# Shaping an antibody interface on a PAS domain

The surface covered by this antibody Fv combines an acidic loop near the target's N terminus, neighbouring β-strands and a loop near the C terminus. The target is a PAS domain-containing protein from Rhodospirillales.

Target: MVMAALEGIPDEVCTEVSFFCDYWQRLKGEAFLPSCATLDPLDFFVYLSRVFIAEGRTVDDLRIRLAGTTYRELYGFEITAKRIAELIPFEKRQDLLSSYARCLEEKKPVYEVSTMTWRERGSEVTYERILLPFGSAEQGVERILGFAQFYDSDGRKLFS

Starting Fv: VH: QVQLVQSGSELKKPGASVRISCKASGYSFTALPINWVRQAPGQGLEWMGWIKTNTGKPTYAQAFTGRFVFSLDTSVNTAYLQINSLEAGDTAVYYCARKVNPDRRSLTYWGQGTLVTVSS VL: QSALTQPPSASGSPGQSVTISCTGTSSEIGDDNVVSWYQQHPGSAPKLIIYEDSRRRSGVPDRFSGSKSGNTASLTVSGLQAEDEADYYCSSYLGDNTWVFGGGTKLTVL

Folding the sequences together gives this model.
């Protein structure tokens, strides 16, 4: 069965992002949001190094609960327990925090293409990222499942 | 939500210069290059080249090495195409366009186009 | 800059099928080259309709299909409707963020 297209998500996303979109839709079914209880890292084990899970109800409250090893490599330190807001450079906050805010407020997946610095190499990488909200109609969004695919300056995939 | 909004039409005389803008919104401007495409009246599309938005490094198709200059202003998320020493043959609609992500091989998002008319 | 070869025009009556060809050299359209198709109505920017040789973009009717064989790509429009009257361009991705376009085909619905 072909899953319905998600609003605001391009058709041409990479295979891995497409997997996470299908995963989210399957867990959601007819519910308002997929419940946090259904979120199981074993379901995406092969992608786990590029996954993060954030918990919180507002942008300022969002904290990393789980982060794959790729994020330690890129940031140069372990990001678990850090707030999302403290991980985003000041000059990018308006654009990137608005993506998290849209995910929390609209309770729908958010796709974005952006850049970050690979600390140890001193180079910029481009990423495509999907943010997937989890929660309930009563509580709203309580967790965000994130996945990112990374690319070097020539558009070649990294960490895959 | 991704948008590429181009500057308005231009009427110029031969020998003048023109600069077309392409303002990006709905994504991180430096994440993906901007491509330029020309369409002369009654003719097809021509890929002119691209500019890396993270470095400002342009790459031009062979036919466009010379009078055509790609540039950026990242502070306003804008790419520019400048055409120097305009000739009548430069009369065309000019488009900016980009891919959806670095891995894909088609131009998904297009500006509305900018008509440049070169007439004495 | 060379262009991929398309017929300059094609036509059909409502309900018929039309196929538009797009031919290049082996370095322009081969196994490692990805072909896309764009539709352009008068006064509008080109719109991507087919990508990765044969994949239809969301919102594009299923009467549009693409294929690639040897050094030729094809766009078939079945069940022609008046709104399909437009210019159609193929493109091929040559690698390293480089493209070549076809010369375009004006499709007329009679």

All structures and binding outcomes here are computed; none is measured. Numbering is sequential along each chain. Antibody residues are marked VH or VL, and unmarked residues belong to the target. Each variant is made from and compared with the baseline, the best design so far.

## VH Pro102→Thr + VL Tyr51→Arg + VL Ser58→Ala

VH Pro102, in CDR-H3, rests against Thr126, Tyr151 and Gly155. VL Tyr51, in the framework, lies against Asp11 and Glu12, and VL Ser58, in CDR-L2, hydrogen-bonds to Asp11.

Under these replacements, the interface is predicted to become far weaker. No reliable complex emerges. Losing proline's rigid ring may loosen the loop, although the three effects cannot be separated.

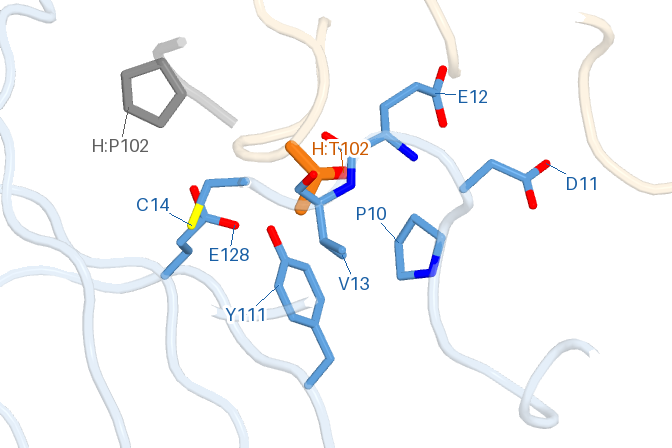
VH Pro102→Thr, overlaid on the baseline pose near Glu12, Val13 and Glu128, with the old side chain gray, the new orange and target residues blue. The close-ups each come from a single predicted structure, whose polar contacts are dashed; the text goes by what most predictions agree on, which may be fewer bonds.

## VH Ala31→Thr + VH Asp103→Glu + VH Thr108→Tyr + VL Arg57→Asn

VH Ala31, in CDR-H1, sits against Val113 and Ser114. In CDR-H3, VH Asp103 forms a salt bridge with Lys157, and VH Thr108 hydrogen-bonds to Glu12. VL Arg57 grazes Asp11.

For predicted binding, the combination is severely harmful. Its placement is uncertain, perhaps because larger side chains at VH 31 or 108 crowd the interface.

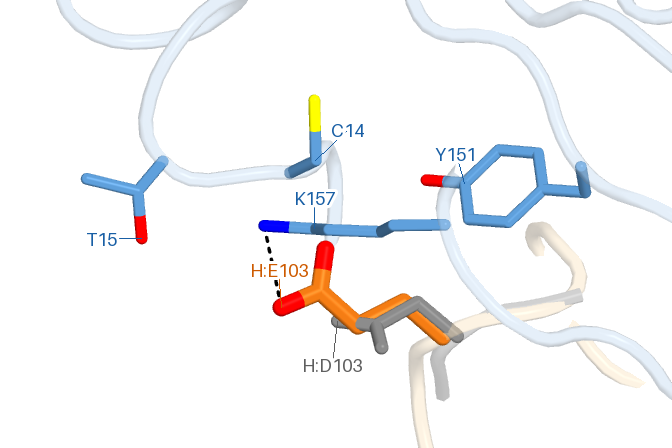
VH Asp103→Glu beside Cys14, Tyr151 and Lys157.

## VH Thr30→Gln + VL Ser58→Ala

VH Thr30 only brushes Thr115, while VL Ser58 bonds to Asp11 through both backbone and side chain.

The computed effect on binding is about neutral, so the baseline stands. VH Gln30 remains peripheral, and VL Ala58 keeps the backbone bond while resting against Asp11. The serine hydroxyl appears dispensable.

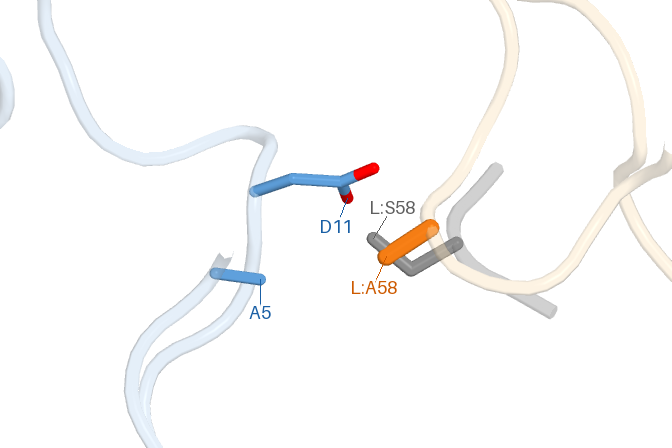
VL Ser58→Ala with Ala5 and Asp11.

## VH Lys57→Glu + VL Tyr51→Asn

VH Lys57, in CDR-H2, has no lasting target contact. VL Tyr51 covers Asp11 and Glu12.

The prediction flags a possible affinity gain, and this variant becomes the baseline. VL Asn51 hydrogen-bonds to Glu12, while VH Glu57 still makes no steady contact. The new bond may outweigh the packing lost, including that of VH Pro102 on Gly155 and VH Thr108 on Glu12.

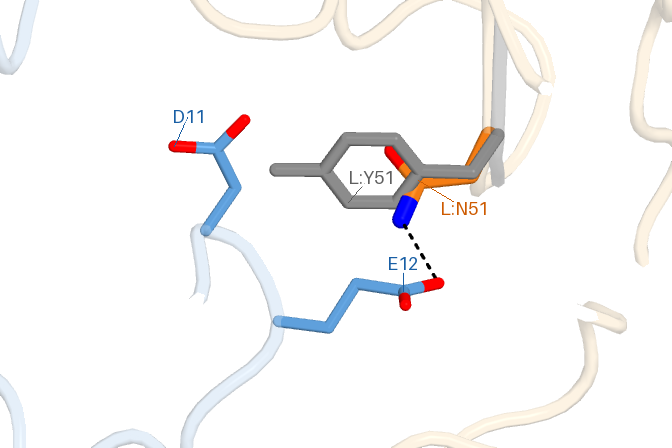
VL Tyr51→Asn beside Asp11 and Glu12.

## VH Ser28→Asn + VH Leu32→Phe + VH Asp103→Pro + VL Arg55→Leu

In CDR-H1, VH Ser28 touches Ser114 and VH Leu32 meets Val113. VH Asp103 pairs with Lys157, and VL Arg55 skims Asp11.

With these replacements, modelled binding drops sharply. No dependable pose remains. Proline cannot form the salt bridge, and phenylalanine may fit poorly against Val113.

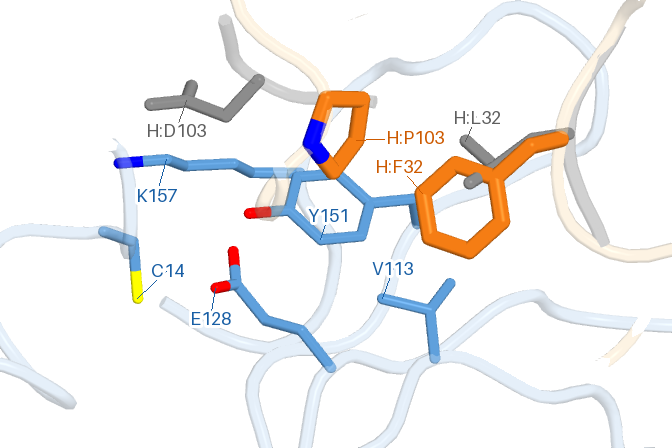
VH Asp103→Pro + VH Leu32→Phe, overlaid on the baseline pose near Val113, Tyr151 and Lys157.

## VH Asp103→Glu + VL Asn51→Trp + VL Arg57→Lys

VH Asp103 contacts Tyr151 and Lys157. VL Asn51 bonds to Glu12, and VL Arg57 now forms salt bridges with Asp11 and Glu12.

This set is expected to improve binding and becomes the baseline. VH Glu103 keeps the Lys157 salt bridge, reaches Cys14 and hydrogen-bonds to Tyr151, though it approaches the like charges of Glu16 and Glu128. VL Trp51 and VL Lys57 both lie against Asp11 and Glu12, the lysine preserving the salt bridges. The packing lost earlier by VH Pro102 and VH Thr108 returns.

Fuller surface coverage plausibly explains the gain. VH Asp103→Glu also appeared in a much poorer variant, so its companions evidently matter.

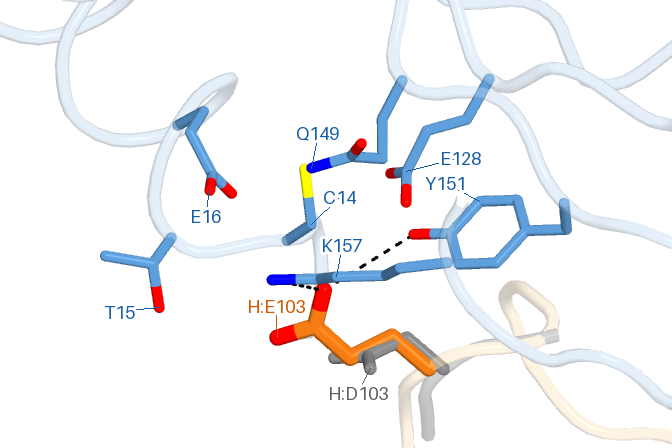
VH Asp103→Glu among Cys14, Glu16, Glu128, Tyr151 and Lys157.

## VH Pro102→Thr + VH Glu103→Gln

Both original residues lean on Tyr151, and VH Glu103 pairs with Lys157.

Under this pair, the modelled interface becomes much weaker. The complex is poorly defined, possibly because CDR-H3 loses both a conformational restraint and a complementary charge.

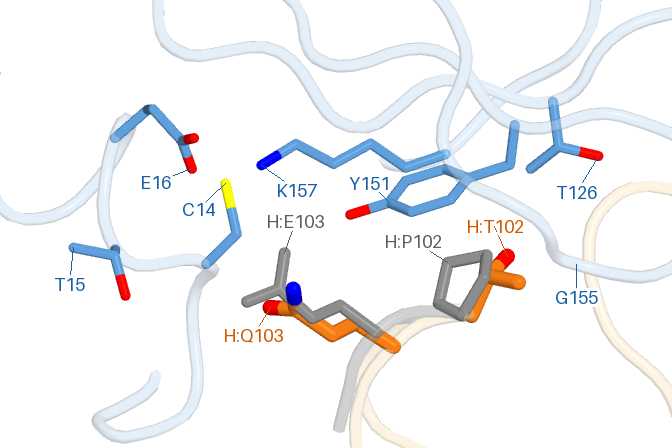
VH Glu103→Gln + VH Pro102→Thr near Tyr151, Gly155 and Lys157.

## VH Ala31→Leu + VH Leu32→Phe + VH Asn54→Tyr + VH Asn101→Asp

VH Ala31 and VH Leu32 share Val113, while VH Asn54 grazes Ser153. VH Asn101 hydrogen-bonds to Glu128 and the Glu12 backbone.

For computed binding, these replacements are highly damaging. No trustworthy pose results. Added bulk may crowd the strand, and aspartate would bring negative charge toward Glu128.

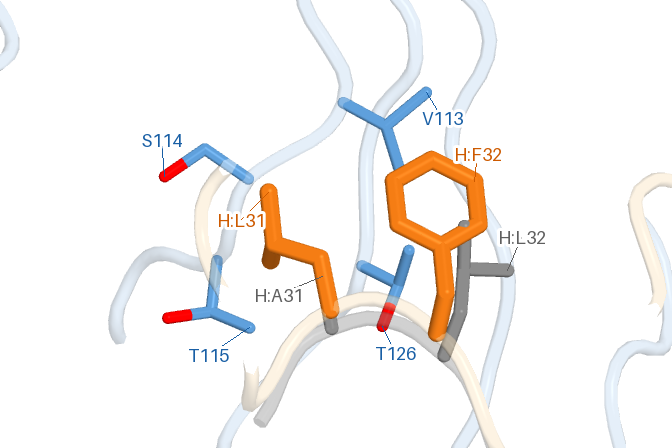
VH Ala31→Leu + VH Leu32→Phe, overlaid on the baseline pose near Val113, Ser114 and Thr126.

## VH Val100→Glu + VH Asn101→Ser + VH Glu103→Arg

VH Val100 nestles against Pro10 and Glu12, VH Asn101 links Glu12 with Glu128, and VH Glu103 faces Lys157.

The predicted effect is a large reduction in binding, with no settled pose. Glutamate near Glu12 and arginine near Lys157 could both be repelled, and serine may be too short to replace asparagine's bonds.

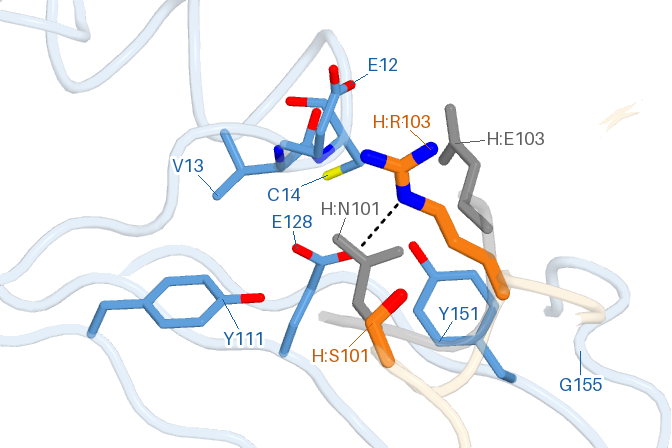
VH Glu103→Arg + VH Asn101→Ser near Glu12, Glu128 and Tyr151.

## VH Leu32→Lys + VH Pro102→Ser

VH Leu32 covers Val113, and VH Pro102 lies against Thr126, Tyr151 and Gly155.

The model flags a possible large affinity loss and cannot place the Fv reliably. Polar side chains probably serve these packing sites poorly.

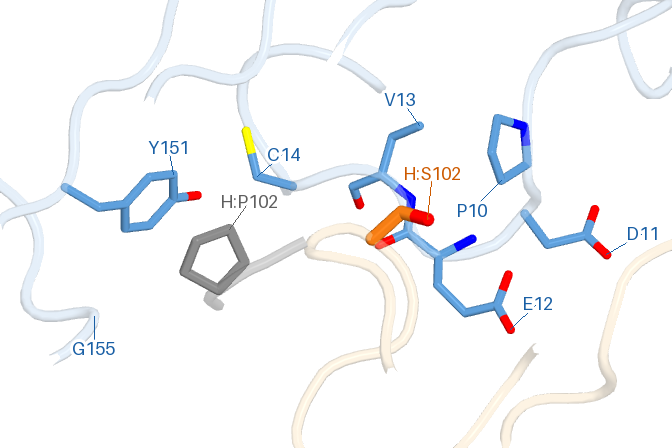
VH Pro102→Ser, overlaid on the baseline pose near Glu12, Tyr151 and Gly155.

## VH Pro102→Asn + VL Ser58→Gly

VH Pro102 sits against Tyr151 and its neighbours, while VL Ser58 bonds to Asp11.

If both are replaced, predicted binding falls steeply. The pose is again uncertain. Since alanine is tolerated at VL 58, the lost proline is the likelier cause, though glycine could add unwanted flexibility.

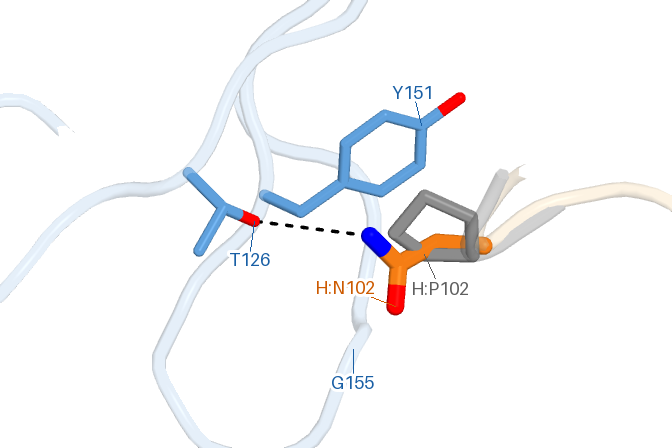
VH Pro102→Asn with Thr126, Tyr151 and Gly155.

## VH Glu103→Arg + VH Arg104→His

VH Glu103 pairs with Lys157, and VH Arg104 hydrogen-bonds to the backbone of Glu12 and Val13.

The pair is expected to weaken binding. VH Arg103 retains only Tyr151 and VH His104 only its packing on Glu12, so the missing salt bridge and backbone bonds probably account for the decline. A pose survives, suggesting that VH Arg103 alone does not explain the earlier, larger loss.

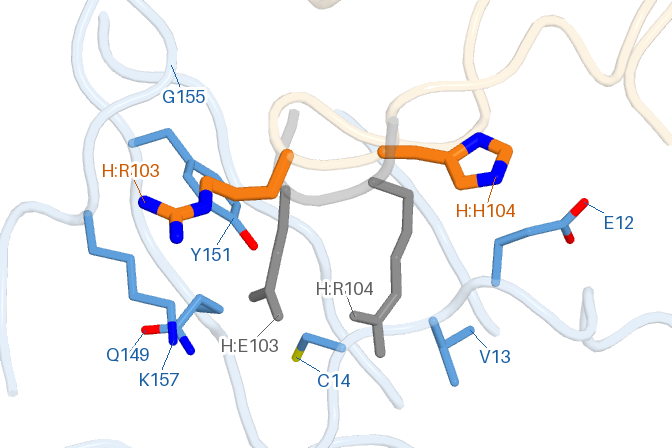
VH Glu103→Arg + VH Arg104→His near Glu12, Val13, Tyr151 and Lys157.

## VH Leu32→Phe + VH Glu103→Leu + VH Arg104→Gly

The original residues engage Val113, Lys157 and the acidic loop's backbone, respectively.

Under these replacements, the computed interface becomes far weaker. No credible arrangement emerges. Leucine and glycine cannot supply the polar side-chain bonds, and phenylalanine may compound the loss.

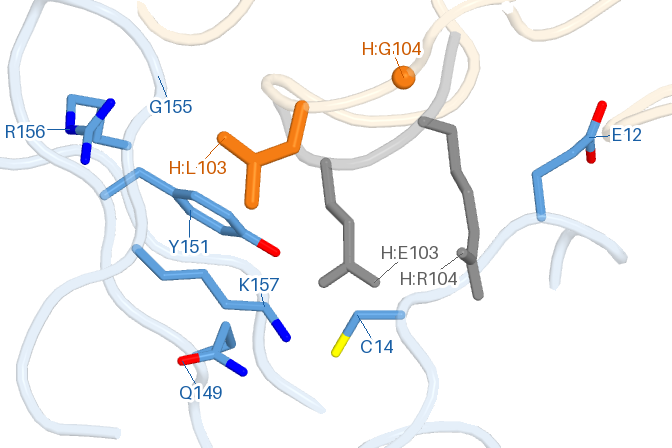
VH Glu103→Leu + VH Arg104→Gly, overlaid on the baseline pose near Glu12, Tyr151 and Lys157.

## VH Ser28→Trp + VH Thr30→Leu + VH Val100→His + VH Pro102→Met

VH Ser28 touches Ser114, and VH Thr30 brushes Thr115. VH Val100 meets Pro10 and Glu12, while VH Pro102 meets Tyr151.

For modelled binding, this set is strongly detrimental, leaving the pose unresolved. Every side chain grows, so crowding is plausible. Methionine is nonpolar but lacks proline's backbone restraint.

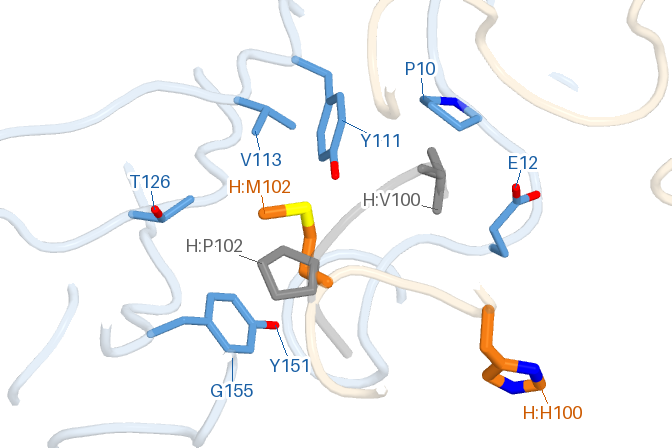
VH Pro102→Met + VH Val100→His near Pro10, Glu12 and Tyr151.

## VH Ser28→Ala + VH Leu107→Phe + VH Thr108→Pro + VL Trp99→Phe

VH Ser28 touches Ser114, and VH Thr108 bonds to Glu12. VH Leu107 and VL Trp99 have no persistent target contacts.

The predicted effect on binding is an improvement, and all four replacements enter the baseline. VH Ala28 still touches Ser114, VH Pro108 rests on Glu12 without the hydrogen bond, and neither phenylalanine engages the target steadily. These contacts do not explain the gain; better support of CDR-H3 is one possibility.

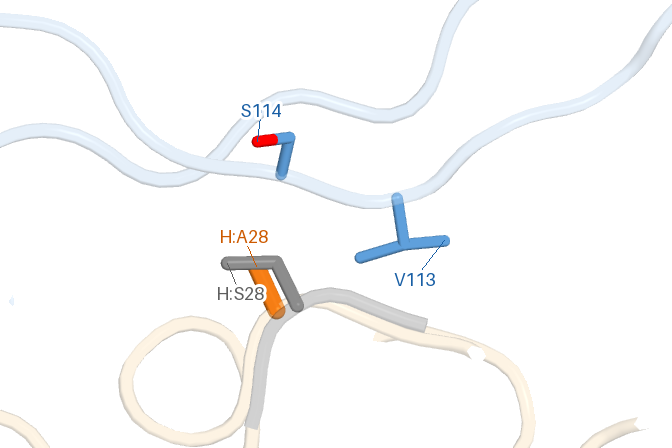
VH Ser28→Ala beside Val113 and Ser114.

## VH Leu32→Ile + VH Lys52→Phe + VH Asn101→Arg

VH Leu32 meets Val113, VH Lys52 forms a salt bridge with Asp154, and VH Asn101 links Glu12 with Glu128.

The prediction flags a possible major affinity loss, with no well-defined complex. Phenylalanine forfeits the salt bridge, and arginine may be too long for this site despite its complementary charge.

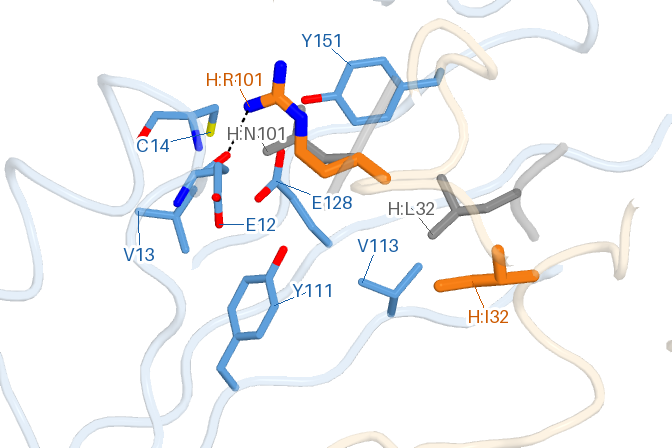
VH Asn101→Arg + VH Leu32→Ile near Glu12, Val113 and Glu128.

## VH Lys52→Pro + VH Arg104→Lys

VH Lys52 pairs with Asp154, and VH Arg104 bonds to the Glu12 and Val13 backbone.

With both replacements, computed binding goes down. VH Pro52 loses steady contact, and VH Lys104 merely rests on Glu12. Either loss could matter, but positive charge alone apparently cannot reproduce the bonds of arginine's guanidinium group.

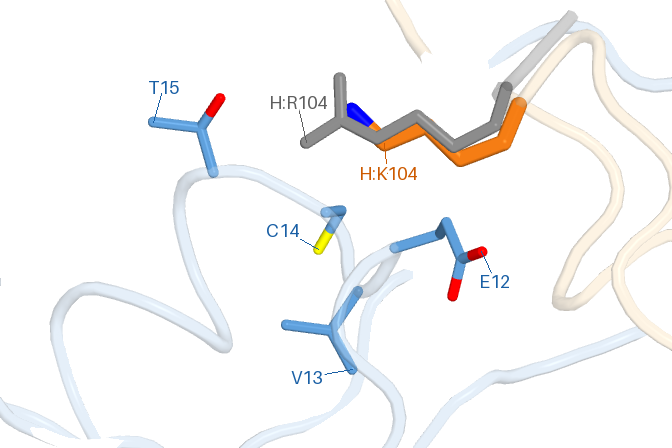
VH Arg104→Lys beside Glu12 and Val13.

## What this target wants from a binder

The best design carries VH Ala28, Glu57, Glu103, Phe107 and Pro108, with VL Trp51, Lys57 and Phe99. Its interface is modelled with confidence, and its predicted binding far exceeds that of the starting Fv.

Final Fv: VH: QVQLVQSGSELKKPGASVRISCKASGYAFTALPINWVRQAPGQGLEWMGWIKTNTGEPTYAQAFTGRFVFSLDTSVNTAYLQINSLEAGDTAVYYCARKVNPERRSFPYWGQGTLVTVSS VL: QSALTQPPSASGSPGQSVTISCTGTSSEIGDDNVVSWYQQHPGSAPKLIIWEDSRRKSGVPDRFSGSKSGNTASLTVSGLQAEDEADYYCSSYLGDNTFVFGGGTKLTVL

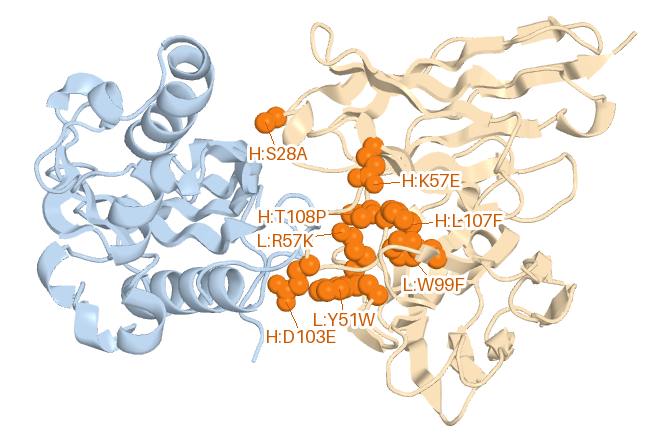
The final complex, with the target pale blue, the Fv pale orange and side chains that differ from the start as orange spheres.

The predictions favor a CDR-H3 with valine at VH 100 against Pro10, Glu12 and Tyr111, asparagine at 101 bonding to Glu12 and Glu128, and proline at 102 against Tyr151 and Gly155. An acid at VH 103 pairs with Lys157, and arginine at 104 holds the acidic loop's backbone.

Around this core, they favor small residues at VH 28 and 31, leucine at VH 32 against Val113, and lysine at VH 52 opposite Asp154. Asp11 and Glu12 are well matched by tryptophan at VL 51, a positive charge at VL 57 and a backbone bond from VL 58.

Replacements were always made in groups, so individual preferences remain inferences. The predictions argue most consistently against replacing VH Leu32, Asn101, Pro102 or Arg104, removing the negative charge at VH 103, or adding bulk at VH 28, 31 and 100.